# A helical minibinder against a mannose-6-phosphate isomerase domain

The target is a bacterial mannose-6-phosphate isomerase type II C-terminal domain-containing protein.

Target sequence: MANRVERPWGWFENLGSGDGYQVKRLCIHAGQRISLQRHRHRLEHWVVVAGDGELECDGERIAAAPGTTLLVPCGAIHRASAGPSDLLIVEVQRGDLLSEDDIERLADDYQRAPQP

Starting binder sequence: SEEERRERELKKVLAFMRKILKKYPGNKELERWFEFIERMMRANPSFLKFFLHLAEMGKDKLFIEVSREIYKEMAYSA

Predicted starting complex, target first:
Amino acid sequence: MANRVERPWGWFENLGSGDGYQVKRLCIHAGQRISLQRHRHRLEHWVVVAGDGELECDGERIAAAPGTTLLVPCGAIHRASAGPSDLLIVEVQRGDLLSEDDIERLADDYQRAPQP
Amino acid sequence: SEEERRERELKKVLAFMRKILKKYPGNKELERWFEFIERMMRANPSFLKFFLHLAEMGKDKLFIEVSREIYKEMAYSA
């Protein structure tokens, strides 16, 4: 039984986990974006499975479309932004600590990042 | 060459898939998911790189779960 976790930009749901891994599906609603963020204790593998938008990792920006992938190394500053349609991403997290407490937000459209 | 590298990488992922399939004989759903993933890897070098990283992690359950979710979202898209 998967339950969605609502966020200002959309939602995510946990699809499965194992030793050192967690699989999520993210939906970023049209026109929204997740916070600009990094994590110390995990890397992330992203596959765009539907929609359009832009992915960013350490300043490099790429167009998001179904089949686009991105490896987010530990500590890399990253963000996903939806275009005119909802952006759906399958995300594999790998690391020692797979906790939302490991998220460091650097910029956020919803005022969840620490002020400079 | 890049083509030789991609063939080696593809072979590695396909070998991992075959190893998994041996553990689940007769599972036609798993066969369908892996056939779709193979087609995507052949058509899209980025997709190959993604699944190569998963195969190198060596976790059967993870690989199966990701394949299923990608199949569900992409195999029936128009």

The site lies mostly on the target's strands, where L15, V23, V47, V49 and V92 offer nonpolar surface alongside Y21, R25, H45, T69 and R94. The 78-residue binder meets it chiefly with helices 3 and 4. All structures and binding effects described here are computed, not measured. Each step makes one or more substitutions in the best design so far.

## Helix 4 and the loop before it

The first step is K59D + E69Q. The binder's K59, in the loop, rests against target Y21, while E69 in helix 4 touches target L15 and forms a salt bridge with target R25. Predicted binding is about the same, and neither substitution is kept. D59 hydrogen-bonds to Y21 and Q69 to R25, which suggests that a neutral polar partner can serve this arginine.

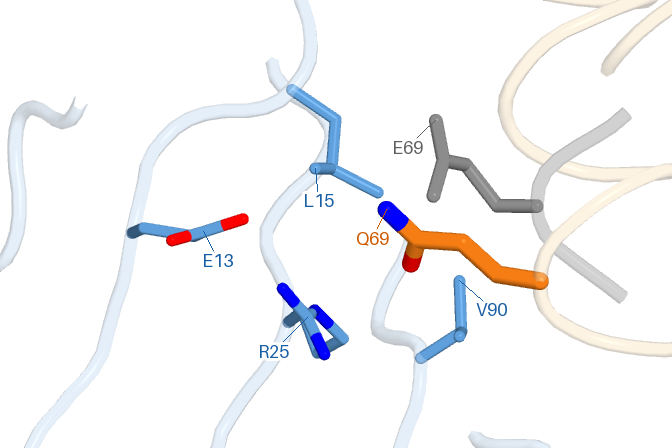
E69Q near target E13, L15, R25 and V90, with the old side chain gray, the new one orange and target residues blue. The close-ups each come from a single predicted structure, whose polar contacts are dashed; a bond that most other predictions lack is treated as absent in the text.

E73R reverses the charge of a residue that pairs with target R25 and touches target V49. The variant scores level with the start and is set aside. The binder shifts, and R73 lies against target V49 and L88, so new packing may offset the lost salt bridge.

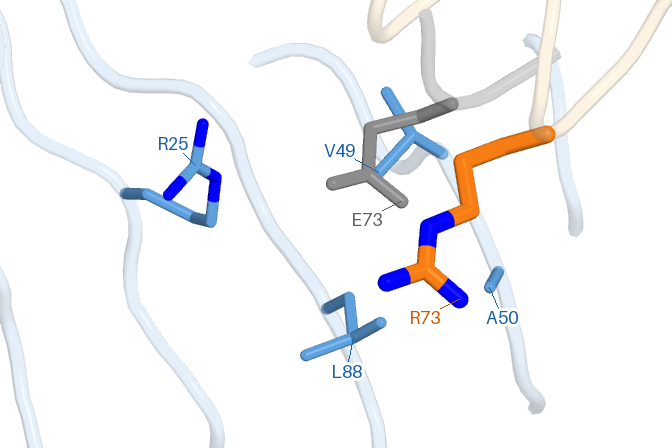
E73R beside target R25, V49 and L88.

V66F enlarges a helix 4 side chain that sits on target V23. The design is predicted to bind far worse, and V66 stays. No reliable bound arrangement emerges, possibly because a phenyl ring cannot fit the space that valine fills.

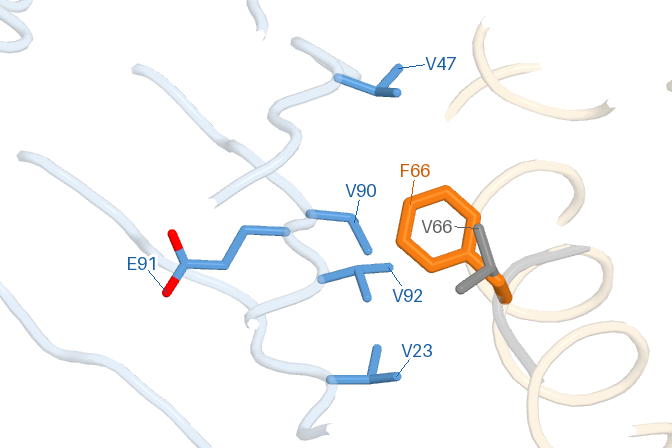
V66F with target V23, V47, V90 and V92.

## Helix 1

V13T puts a hydroxyl on a helix 1 residue that has no lasting contact with the target. The modelled interaction gets stronger, and the substitution is carried forward. T13 makes no steady contact either, so the interface does not explain the gain.

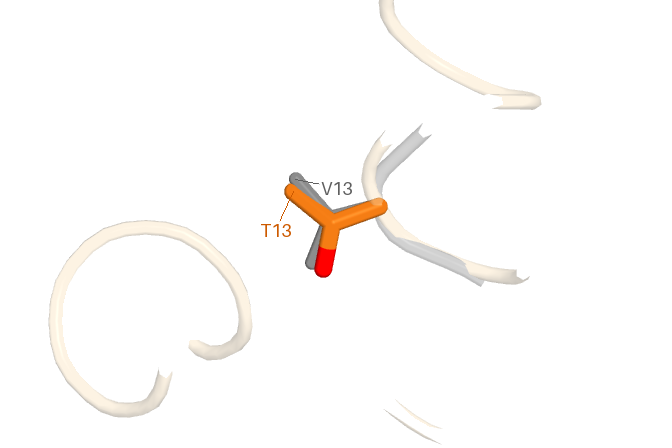
V13T, with no target residue near enough to draw.

## Along the face of helix 4

L62Q replaces a leucine that nestles against target Y21 and V92 and makes a backbone hydrogen bond to Y21. It scores far below the best design so far and is dropped. The binder can no longer be placed with confidence, which suggests that this patch needs a nonpolar side chain.

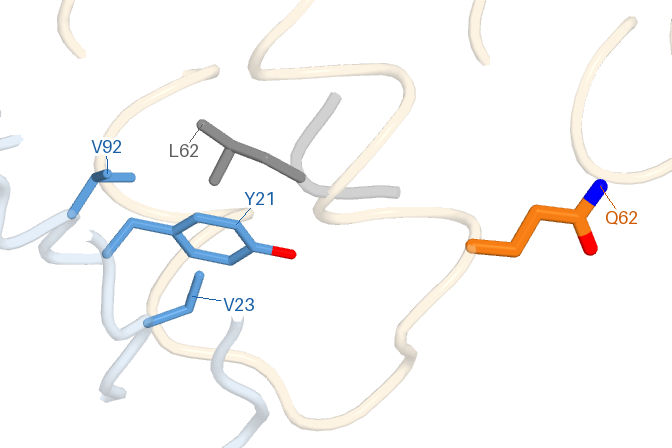
L62Q, laid onto the earlier design's pose, with target Y21, V23 and V92.

E69V returns to the glutamate that touches target L15 and pairs with target R25. The variant is predicted to bind far more weakly, so E69 remains. Valine keeps the L15 contact but loses the salt bridge, and the binder's K61 and L62 also lose contacts. Since glutamine is tolerated here alongside K59D, the likely requirement is a side chain that can hydrogen-bond to R25, whether charged or not.

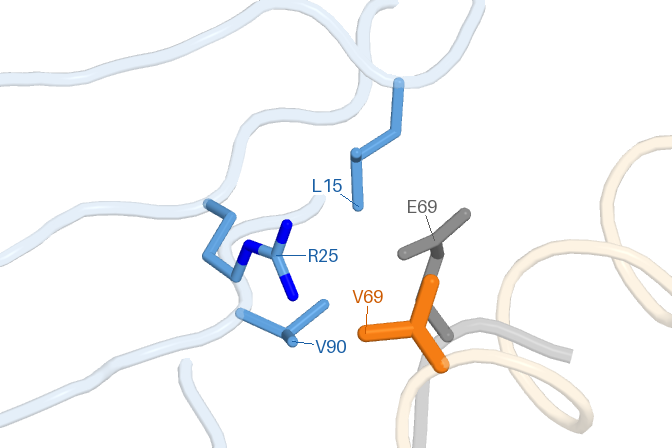
E69V near target L15, R25 and V90.

E65I alters a glutamate that only grazes target G16, S17, Y21 and V23. The design is predicted to bind better, and E65I joins V13T. Isoleucine settles onto target L15 and V23, probably extending the nonpolar interface where a carboxylate had little to offer.

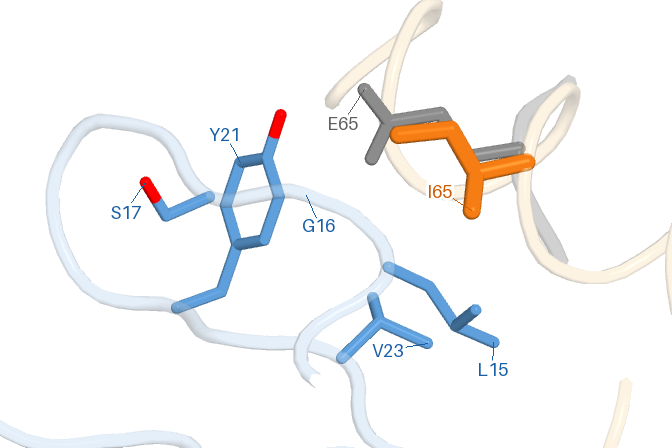
E65I among target L15, G16, S17, Y21 and V23.

M74N shortens a side chain that lies on target V49 and P66. The modelled interaction gets weaker, and methionine is retained. Asparagine makes no persistent contact and is presumably too short and polar for this patch.

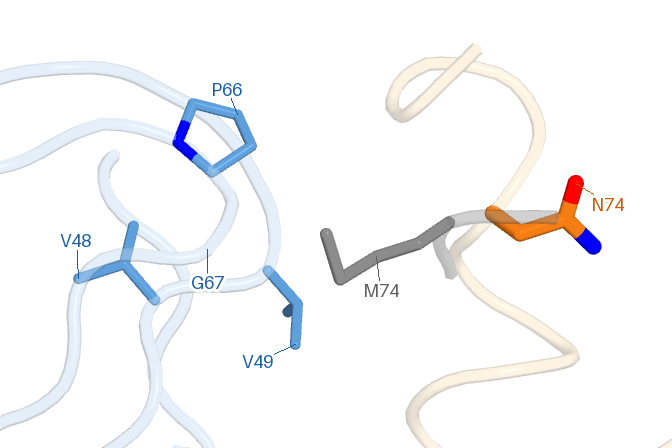
M74N beside target V48, V49, P66 and G67.

## Target H45 and R25

The next step is H53Q + E73Y. The binder's H53, in helix 3, leans on target H45, while E73 still engages target R25 and V49. The pair scores above the best design so far, and both are kept.

Q53 preserves the H45 contact. Y73 hydrogen-bonds to target R25 and packs against R25, V49 and L88. Tyrosine plausibly suits this mixed surface by combining a polar hydroxyl with a broad ring, whereas arginine here reaches L88 but gives up R25. Neither substitution is tried alone, however, so the credit belongs to the pair.

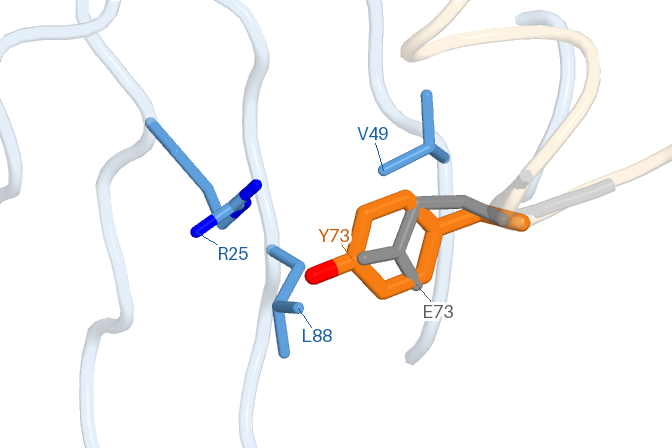
E73Y with target R25, V49 and L88.

## Helix 2 and the loop before it

E29K reverses a charge in helix 2, at a position without steady target contact. Predicted binding is essentially unchanged, and E29 stays. The lysine also finds no partner on the target.

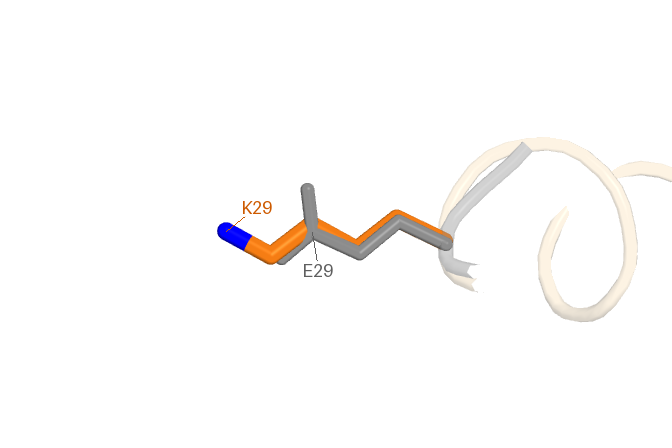
E29K, with no target residue within drawing range.

N27D adds a negative charge to a loop residue that likewise does not engage the target. It scores about the same and is not adopted. Aspartate gains no contact, probably because this loop lies too far from the site.

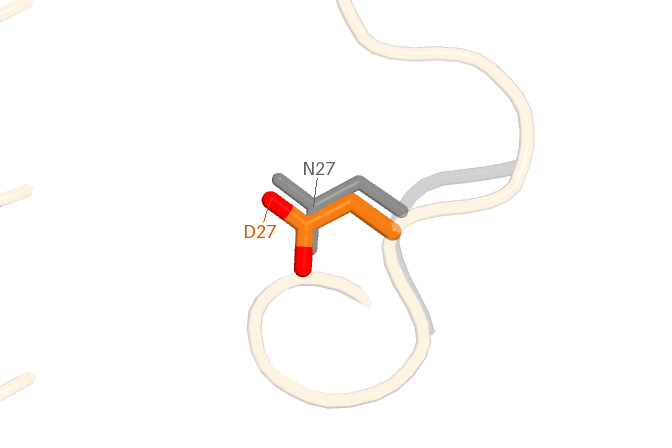
N27D, with no target residue close enough to show.

## The two ends of helix 4

L62E + M74F changes both the leucine on target Y21 and V92 and the methionine on target V49 and P66. The design is predicted to bind far worse and is discarded.

Both new residues keep those neighbors. E62 even adds a salt bridge to target R94, and F74 reaches target G67, although the binder's F47, K61 and Y73 lose contacts. Given the result for L62Q, the cost of putting a charge on nonpolar surface is a likely cause, but the bulk of F74 may contribute.

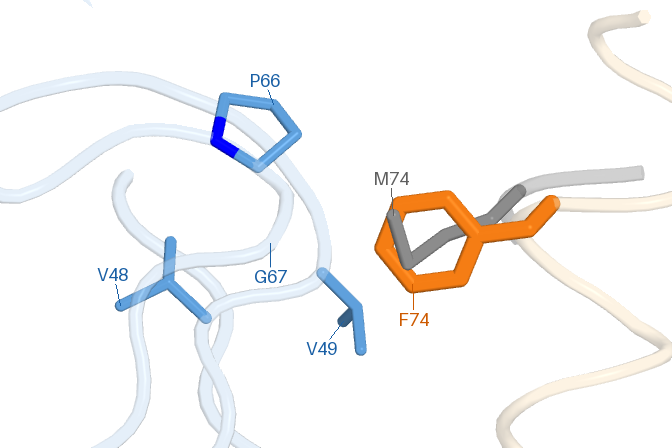
M74F near target V48, V49, P66 and G67.

## Along the face of helix 3

S46H changes a serine that hydrogen-bonds to target T69 in the starting design but by now only brushes it. The modelled interaction holds steady, and the substitution is left out. Histidine makes equally little contact, which may explain the indifference.

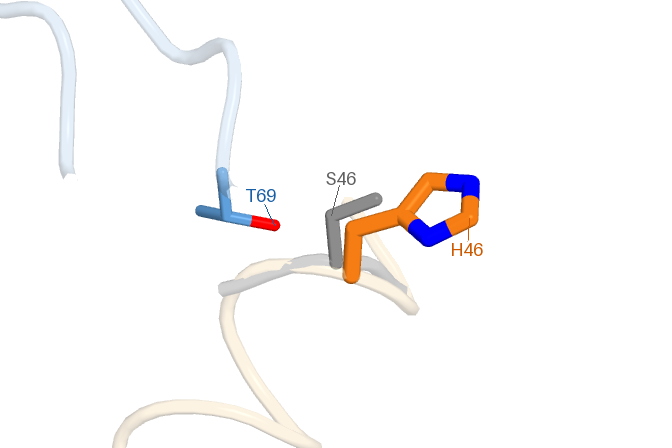
S46H beside target T69.

F50Y + M57Q adds polarity where the binder's F50 covers target H45 and V47 and its M57 lies against target R94. The variant is predicted to bind more weakly and is not kept. The new residues retain those contacts, and Y50 adds target T69, but the binder's L54 leaves target V92 and its V66 leaves target V23. Looser nonpolar packing may be responsible, though it cannot be assigned to either substitution.

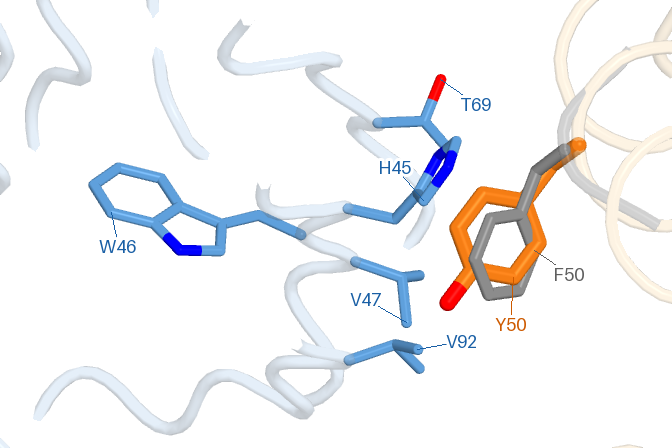
F50Y among target H45, W46, V47, T69 and V92.

F47Y + F50Q alters neighboring rings, with F47 resting on target V47, G67 and T69, and F50 on target H45 and V47. The pair scores below the best design so far, so both phenylalanines stay. Y47 keeps the same partners. Q50 hydrogen-bonds to target H45 and the backbone of target L70 and touches T69, but loses target V47. The new bonds may not repay the lost aromatic packing, although the hydroxyl of Y47 could also carry a cost.

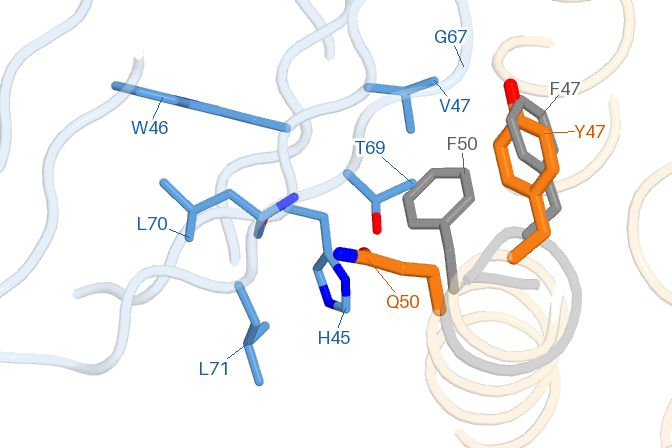
F47Y + F50Q with target H45, V47, G67, T69 and L70.

S46K places a positive charge where serine skims target T69. Predicted binding is again about the same, and S46 remains. Lysine hardly reaches T69 either, suggesting that this side chain matters little in this design.

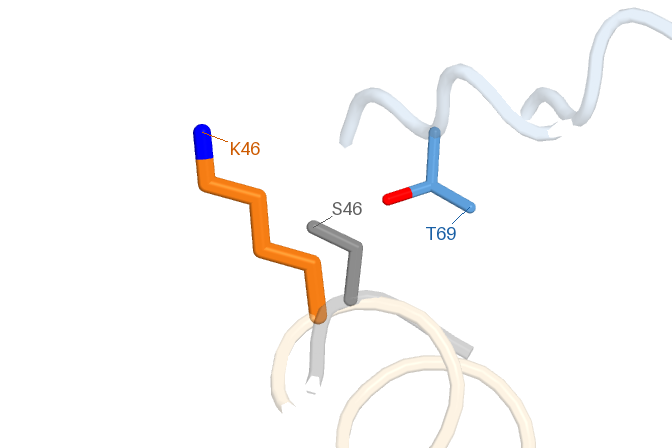
S46K next to target T69.

## The interface as a whole

The best design overall carries V13T + H53Q + E65I + E73Y and is predicted to bind far more tightly than the start, with a confidently modelled interface.

Final binder sequence: SEEERRERELKKTLAFMRKILKKYPGNKELERWFEFIERMMRANPSFLKFFLQLAEMGKDKLFIIVSREIYKYMAYSA

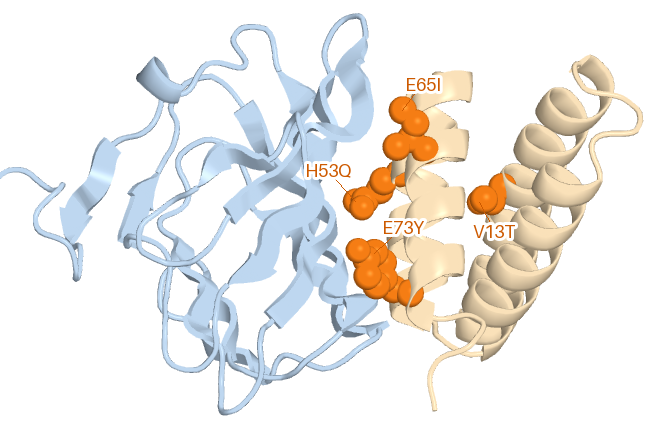
The final complex, with the target pale blue, the binder pale orange and side chains that differ from the start as orange spheres.

The predictions favor a closely fitted nonpolar face on helices 3 and 4. On helix 4, that means leucine at 62 against target Y21 and V92, isoleucine at 65 against target L15 and V23, a compact valine at 66, and methionine at 74 against target V49 and P66. On helix 3, phenylalanines at 47 and 50 cover target V47 and methionine at 57 meets target R94, although the evidence for these comes from paired substitutions. The binder's L54 and I70 add packing but are untested.

Polar groups are favored around target R25, with a hydrogen-bonding side chain at binder position 69 and tyrosine at 73, the latter supported only together with glutamine at 53. Threonine at 13 is favored for reasons the contacts do not reveal, while positions 27, 29 and 46 tolerate the changes tried.

The predictions argue against a large ring at 66, a polar or charged residue at 62, a short polar one at 74, and a small nonpolar one at 69. On this surface, an added hydrogen bond or salt bridge does not ensure better predicted binding when nonpolar packing is given up for it.